# Substitutions in a nanobody designed against a Kingella kingae protein

The target is the hydrogen peroxide-inducible genes activator of Kingella kingae.

Target sequence: MDITQLKAFITVAHTQNLTQAAEKLFLSQPAVSAQIKAIENDVGTPLFTRTNNGMQLTRAGEVLLPEAESLLQHKHRLEVFAQTLSEHYVQNIQLGLIHPINSNKVSVLTQHIMQT

Starting nanobody, numbered sequentially: QVQLVESGGALVQPGGSLRLSCAASGFTVSSNNMRWYRQAPGKEREWVAGMYSARGYTSYEDSVKGRFTISRDDARNTVYLQMNSLKPEDTAVYYCNVQVGGQYWGQGTQVTVSS

All structures, and every gain, loss or lack of change in binding, are computed rather than measured.

## 1. R35->K/Y52->F/Y57->W

With R35->K/Y52->F/Y57->W, predicted binding is reduced relative to the starting design. Originally, binder R35 forms a salt bridge with target E62, while both CDR2 tyrosines pack against the target and hydrogen-bond to its E69. The variant shortens the cation and removes both hydroxyls, but yields no reliable model that could separate these effects.

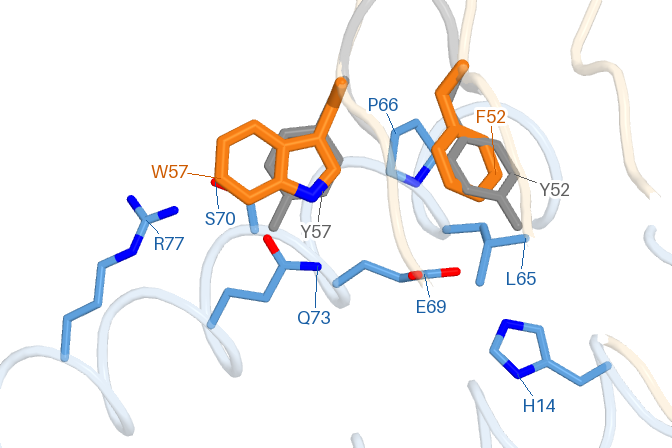
Y57->W and Y52->F near target L65, P66, E69 and Q73, with old side chains gray, new ones orange and target residues blue. Dashes in these pictures mark polar contacts in a single prediction; the text counts only contacts that most of the models share.

## 2. Y52->N/Y57->D/Q99->E

Predicted binding is greatly reduced by Y52->N/Y57->D/Q99->E, and the binder cannot be placed with confidence. Two aromatic rings are lost, and acids replace residues that contact target E69 and E62. Lost packing and charge repulsion are both plausible causes.

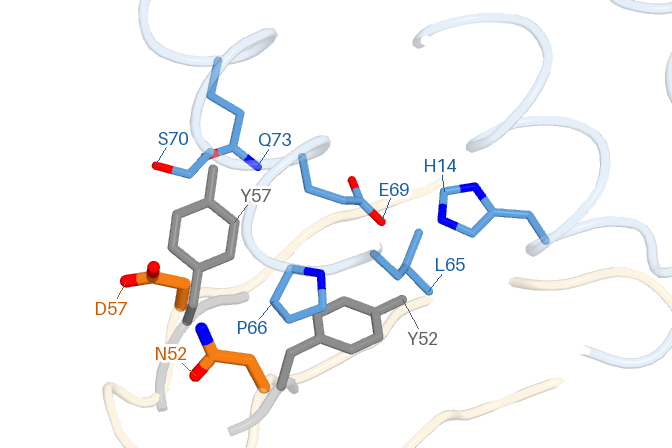
Y52->N and Y57->D near target P66, E69 and Q73, overlaid on the incumbent's pose.

## 3. Y57->S

Y57->S improves predicted binding and becomes the incumbent. The tyrosine packs against target E69, S70 and Q73 and hydrogen-bonds to Q73 and the E69 backbone, whereas serine only grazes P66. The lost contacts do not explain the gain, although binder R55 now packs against target P66, suggesting that the smaller residue lets CDR2 settle differently.

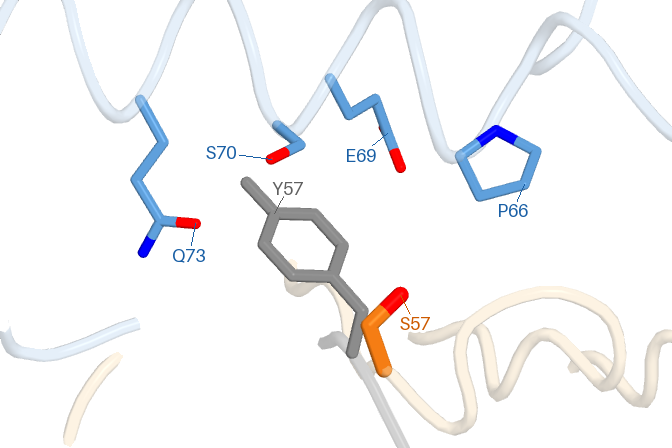
Y57->S beside target P66, E69, S70 and Q73.

## 4. R35->G/Y52->K/Q99->R

A large reduction in predicted binding follows R35->G/Y52->K/Q99->R, with no dependable pose. Glycine cannot bridge to target E62, lysine lacks the ring that rests on target L65 and P66, and arginine may crowd the hydrogen bond from CDR3 to the target L57 backbone.

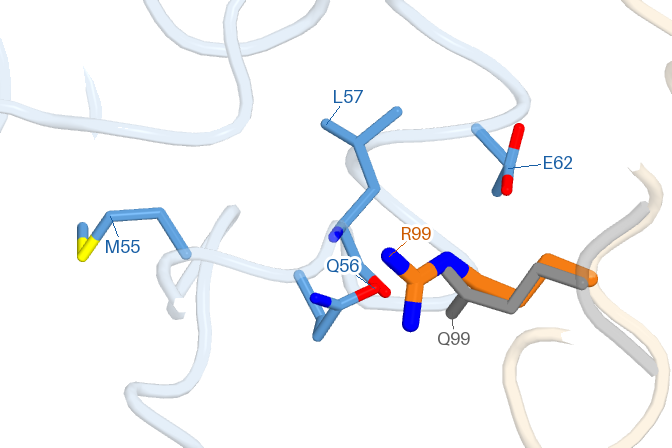
Q99->R near target Q56, L57 and E62, overlaid on the incumbent's pose.

## 5. Y52->V

Y52->V alone greatly reduces predicted binding and leaves the pose uncertain. The tyrosine lies against helical target residues L65, P66 and E69 and hydrogen-bonds to E69. Valine is hydrophobic but short and without a hydroxyl, so this site appears to need more than a nonpolar side chain.

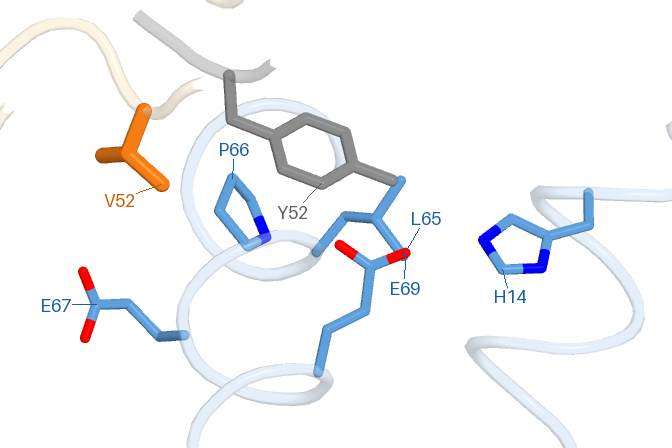
Y52->V facing target L65, P66 and E69.

## 6. N33->E/R35->K/S59->G

For N33->E/R35->K/S59->G, predicted binding is sharply reduced and no trustworthy complex emerges. In the incumbent, CDR1 residues N33 and R35 converge on target E62, with N33 hydrogen-bonding to both its backbone and side chain. Glutamate could repel E62, while glycine removes the hydroxyl with which binder S59 engages target E69.

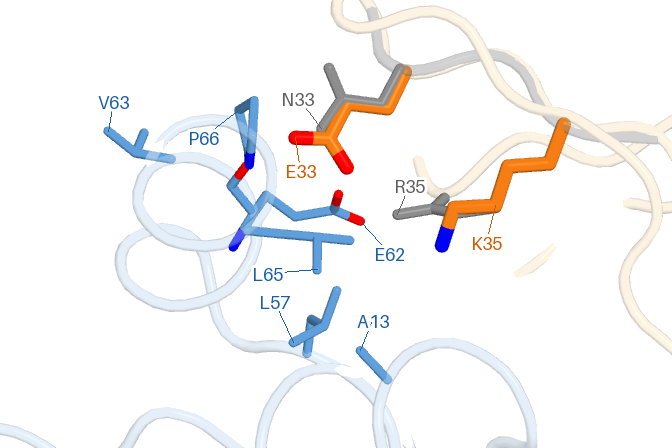
N33->E and R35->K around target E62, overlaid on the incumbent's pose.

## 7. Y52->D/Q103->L

Y52->D/Q103->L reduces predicted binding substantially, without a credible pose. Aspartate gives up the tyrosine's packing and would bring negative charge toward target E69. Leucine replaces a CDR3 glutamine that rests against target Q56, but given variant 5, the tyrosine's loss could suffice as an explanation.

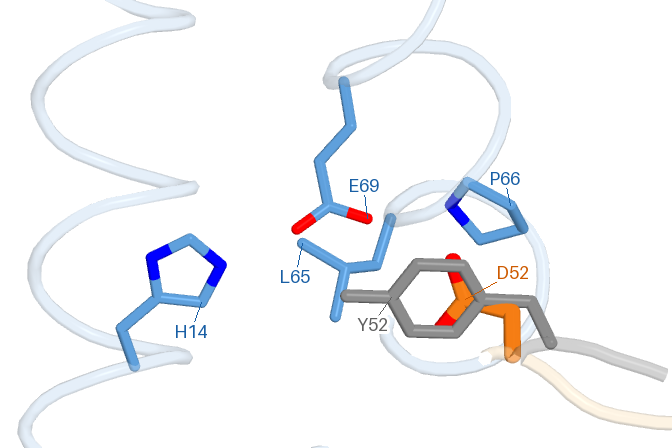
Y52->D near target L65, P66 and E69.

## 8. R55->N

Predicted binding is essentially unchanged by R55->N, and the incumbent stays. This CDR2 arginine packs against target P66, E67 and S70, with a salt bridge to E67 and a hydrogen bond to S70. Asparagine makes no lasting contact, so these interactions seem to contribute little on balance.

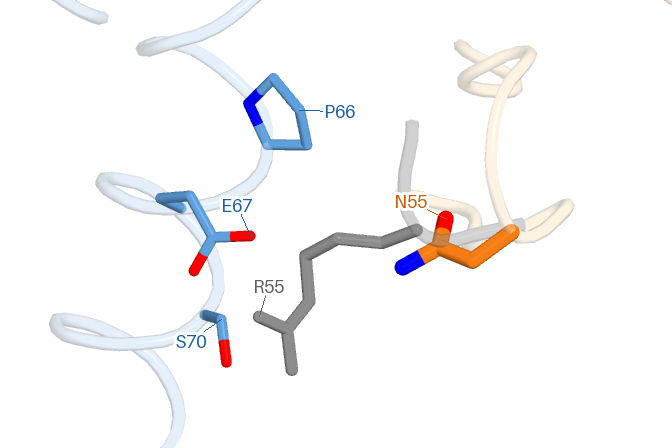
R55->N beside target P66, E67 and S70.

## 9. N32->E/S57->T/Q99->N

With N32->E/S57->T/Q99->N, predicted binding is improved, and all three substitutions enter the incumbent. CDR1 position 32, previously without a stable contact, gains a salt bridge to target R59. The shorter amide at 99 keeps the bond to the target L57 backbone and adds packing and a hydrogen bond with E62. T57 touches the target only lightly.

Binder Y52 also gains a hydrogen bond to target H14, and binder A54 takes over from R55 in packing on target P66. The new polar contacts may explain the gain, but no substitution is tested alone.

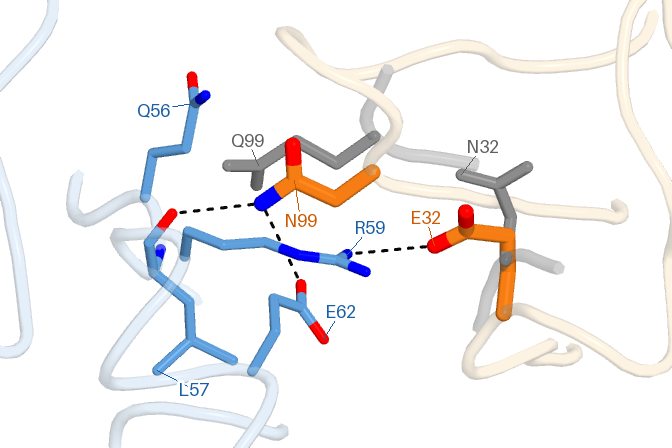
Q99->N and N32->E with target L57, R59 and E62.

## 10. R35->A/S59->T/N99->E

R35->A/S59->T/N99->E leaves predicted binding much reduced and the binder's placement unresolved. Target E62 loses its arginine partner and would face an acid instead of a hydrogen-bonding amide, a likely electrostatic mismatch. Threonine retains a hydroxyl for target E69, though its own effect is unknown.

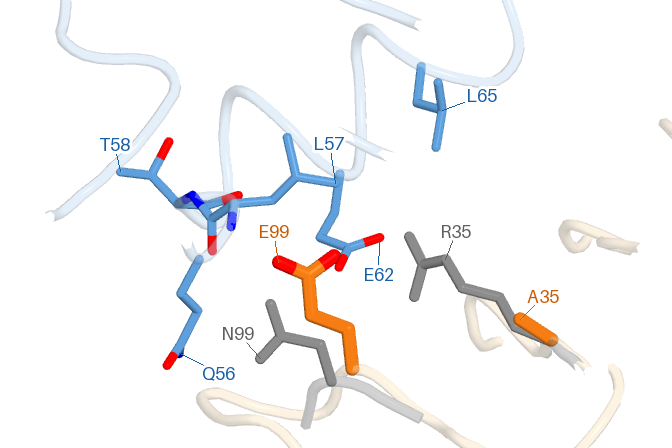
N99->E and R35->A around target L57 and E62, overlaid on the incumbent's pose.

## 11. N33->K/Q103->Y

Predicted binding is strongly reduced with N33->K/Q103->Y, which gives no convincing pose. Lysine complements target E62 in charge but may be too long to reproduce the asparagine's hydrogen bonds. Alternatively, tyrosine may be too bulky where glutamine packs against target Q56.

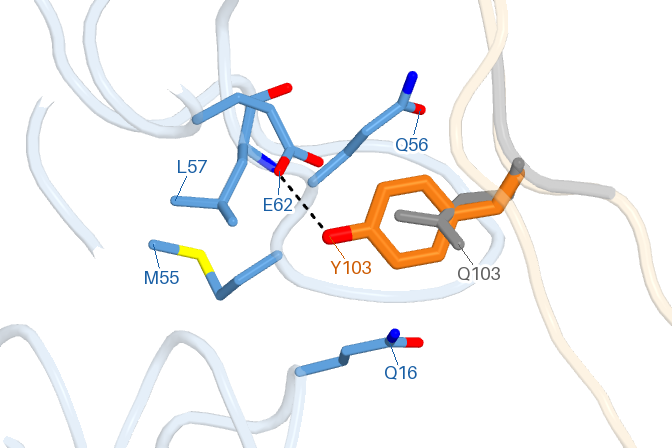
Q103->Y near target Q16, M55 and Q56.

## 12. T57->S/Q103->G

T57->S/Q103->G improves predicted binding, and both substitutions are carried forward. Serine again only brushes target P66, while G103 trades side-chain packing on target Q56 for a hydrogen bond from its own backbone. Binder N97 gains a hydrogen bond to target Q16, and the binder R45 backbone replaces E44 in bonding to target Q20.

In CDR2, R55 displaces A54 on target P66, and Y52 loses its bond to target H14. Glycine may let CDR3 approach more closely, but the gain belongs to the pair.

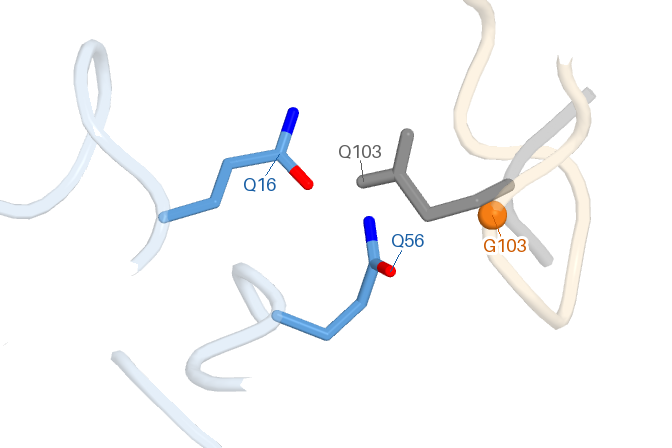
Q103->G beside target Q16 and Q56.

## 13. Y52->T/R55->L

Y52->T/R55->L reduces predicted binding. Threonine retains packing on target P66 but loses L65 and E69, and leucine keeps none of the arginine's contacts. The G103 bond to target Q56 also disappears, despite gains at binder N33, Y37 and E44. Since R55 proved dispensable in variant 8, the missing tyrosine is the likelier cause.

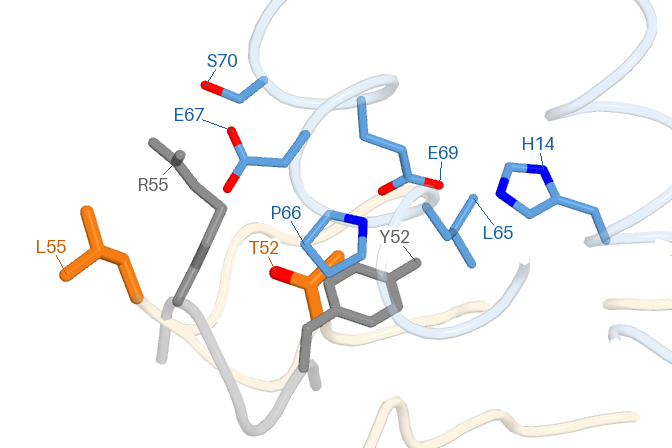
Y52->T and R55->L along target L65, P66, E67 and E69.

## 14. R55->K/S57->N/N97->D

Predicted binding is reduced for R55->K/S57->N/N97->D. Lysine preserves the salt bridge to target E67 but not the hydrogen bond to S70, and N57 adds a bond to the target P66 backbone. D97 loses the hydrogen bond to target Q16, perhaps because aspartate lacks an amide donor. Binder E44 replaces R45 at target Q20, and binder T58 gains a backbone bond to target Q73. These mixed changes single out no cause.

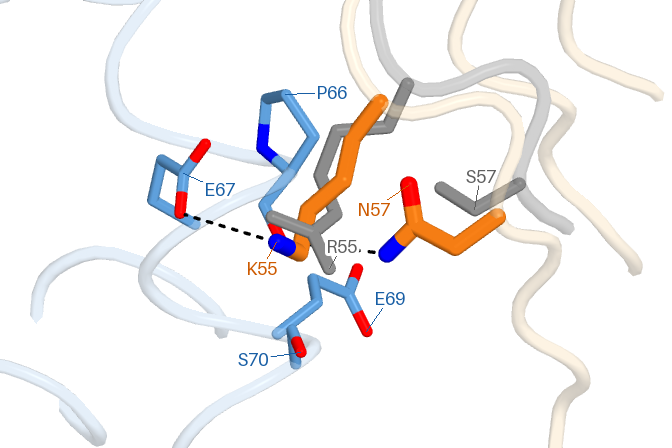
R55->K and S57->N near target P66, E67 and S70.

## 15. Y52->D/S59->N/N99->D

Under Y52->D/S59->N/N99->D, predicted binding is heavily reduced, and the modelled pose is unreliable. The incumbent's N99 hydrogen-bonds to target Q56, E62 and the L57 backbone. Aspartate matches its size but lacks a side-chain donor and could repel E62. The other substitutions alter both hydrogen-bond partners of target E69.

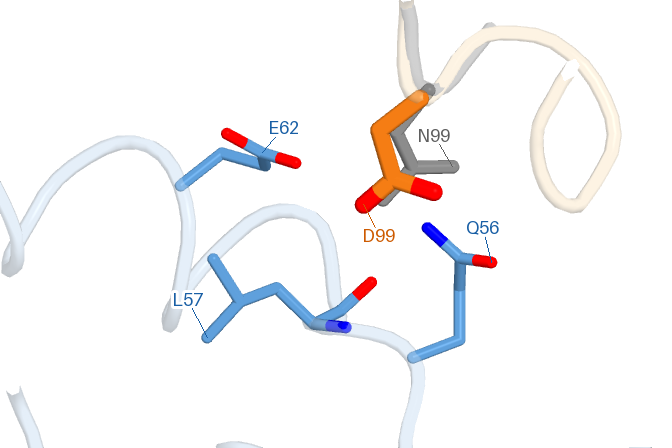
N99->D near target Q56, L57 and E62, overlaid on the incumbent's pose.

## 16. N33->S/N99->Q

N33->S/N99->Q greatly reduces predicted binding. S33 bonds to the target E62 side chain but not its backbone. Q99 retains packing on target Q56 and the L57 backbone bond, yet loses E62 and the hydrogen bond to Q56. Binder R35 loses its salt bridge and Y52 its hold on target E69, despite new contacts from binder E44, S53 and A54. Even conservative substitutions, combined, appear able to unsettle this network.

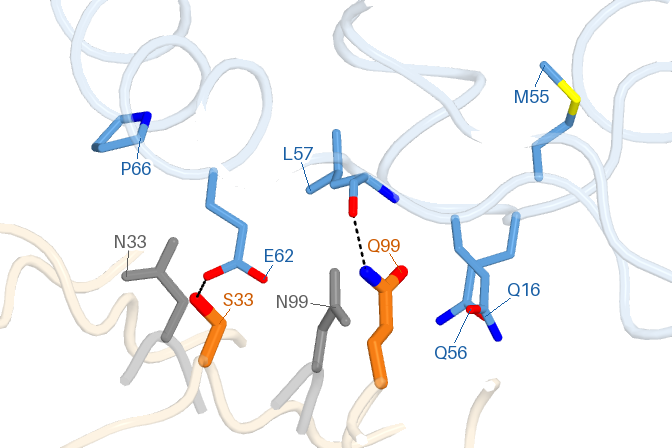
N99->Q and N33->S around target Q56, L57 and E62.

## Final design and target preferences

Variant 12 is the best design, carrying N32->E/Y57->S/Q99->N/Q103->G. Its predicted binding is greatly improved over the start, and its interface is modelled with confidence.

Final sequence: QVQLVESGGALVQPGGSLRLSCAASGFTVSSENMRWYRQAPGKEREWVAGMYSARGSTSYEDSVKGRFTISRDDARNTVYLQMNSLKPEDTAVYYCNVNVGGGYWGQGTQVTVSS

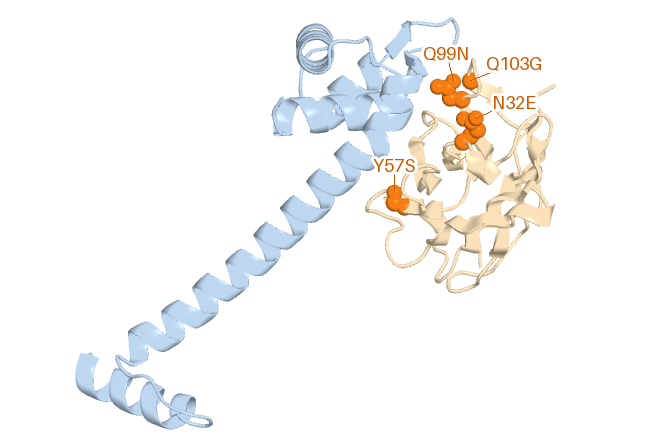
The final complex, with the target pale blue, the binder pale orange and side chains differing from the start as orange spheres.

The predictions favor surrounding target E62 with neutral amides at binder positions 33 and 99 and arginine at 35, although these positions are only varied in combination. The clearest preference is for tyrosine at 52, covering target L65 and P66 and sharing E69 with binder S59. Serine is preferred to tyrosine at 57, while 55 tolerates asparagine.

The favored design also pairs binder E32 with target R59, G103 with Q56, and N97 with Q16. Its framework Y37 and W47 pack against target H14, and its E44 lies near the like-charged target E23, but none of these framework positions is varied. The predictions argue against removing the ring at 52, stripping target E62 of its partners, or placing acids opposite target E62 and E69.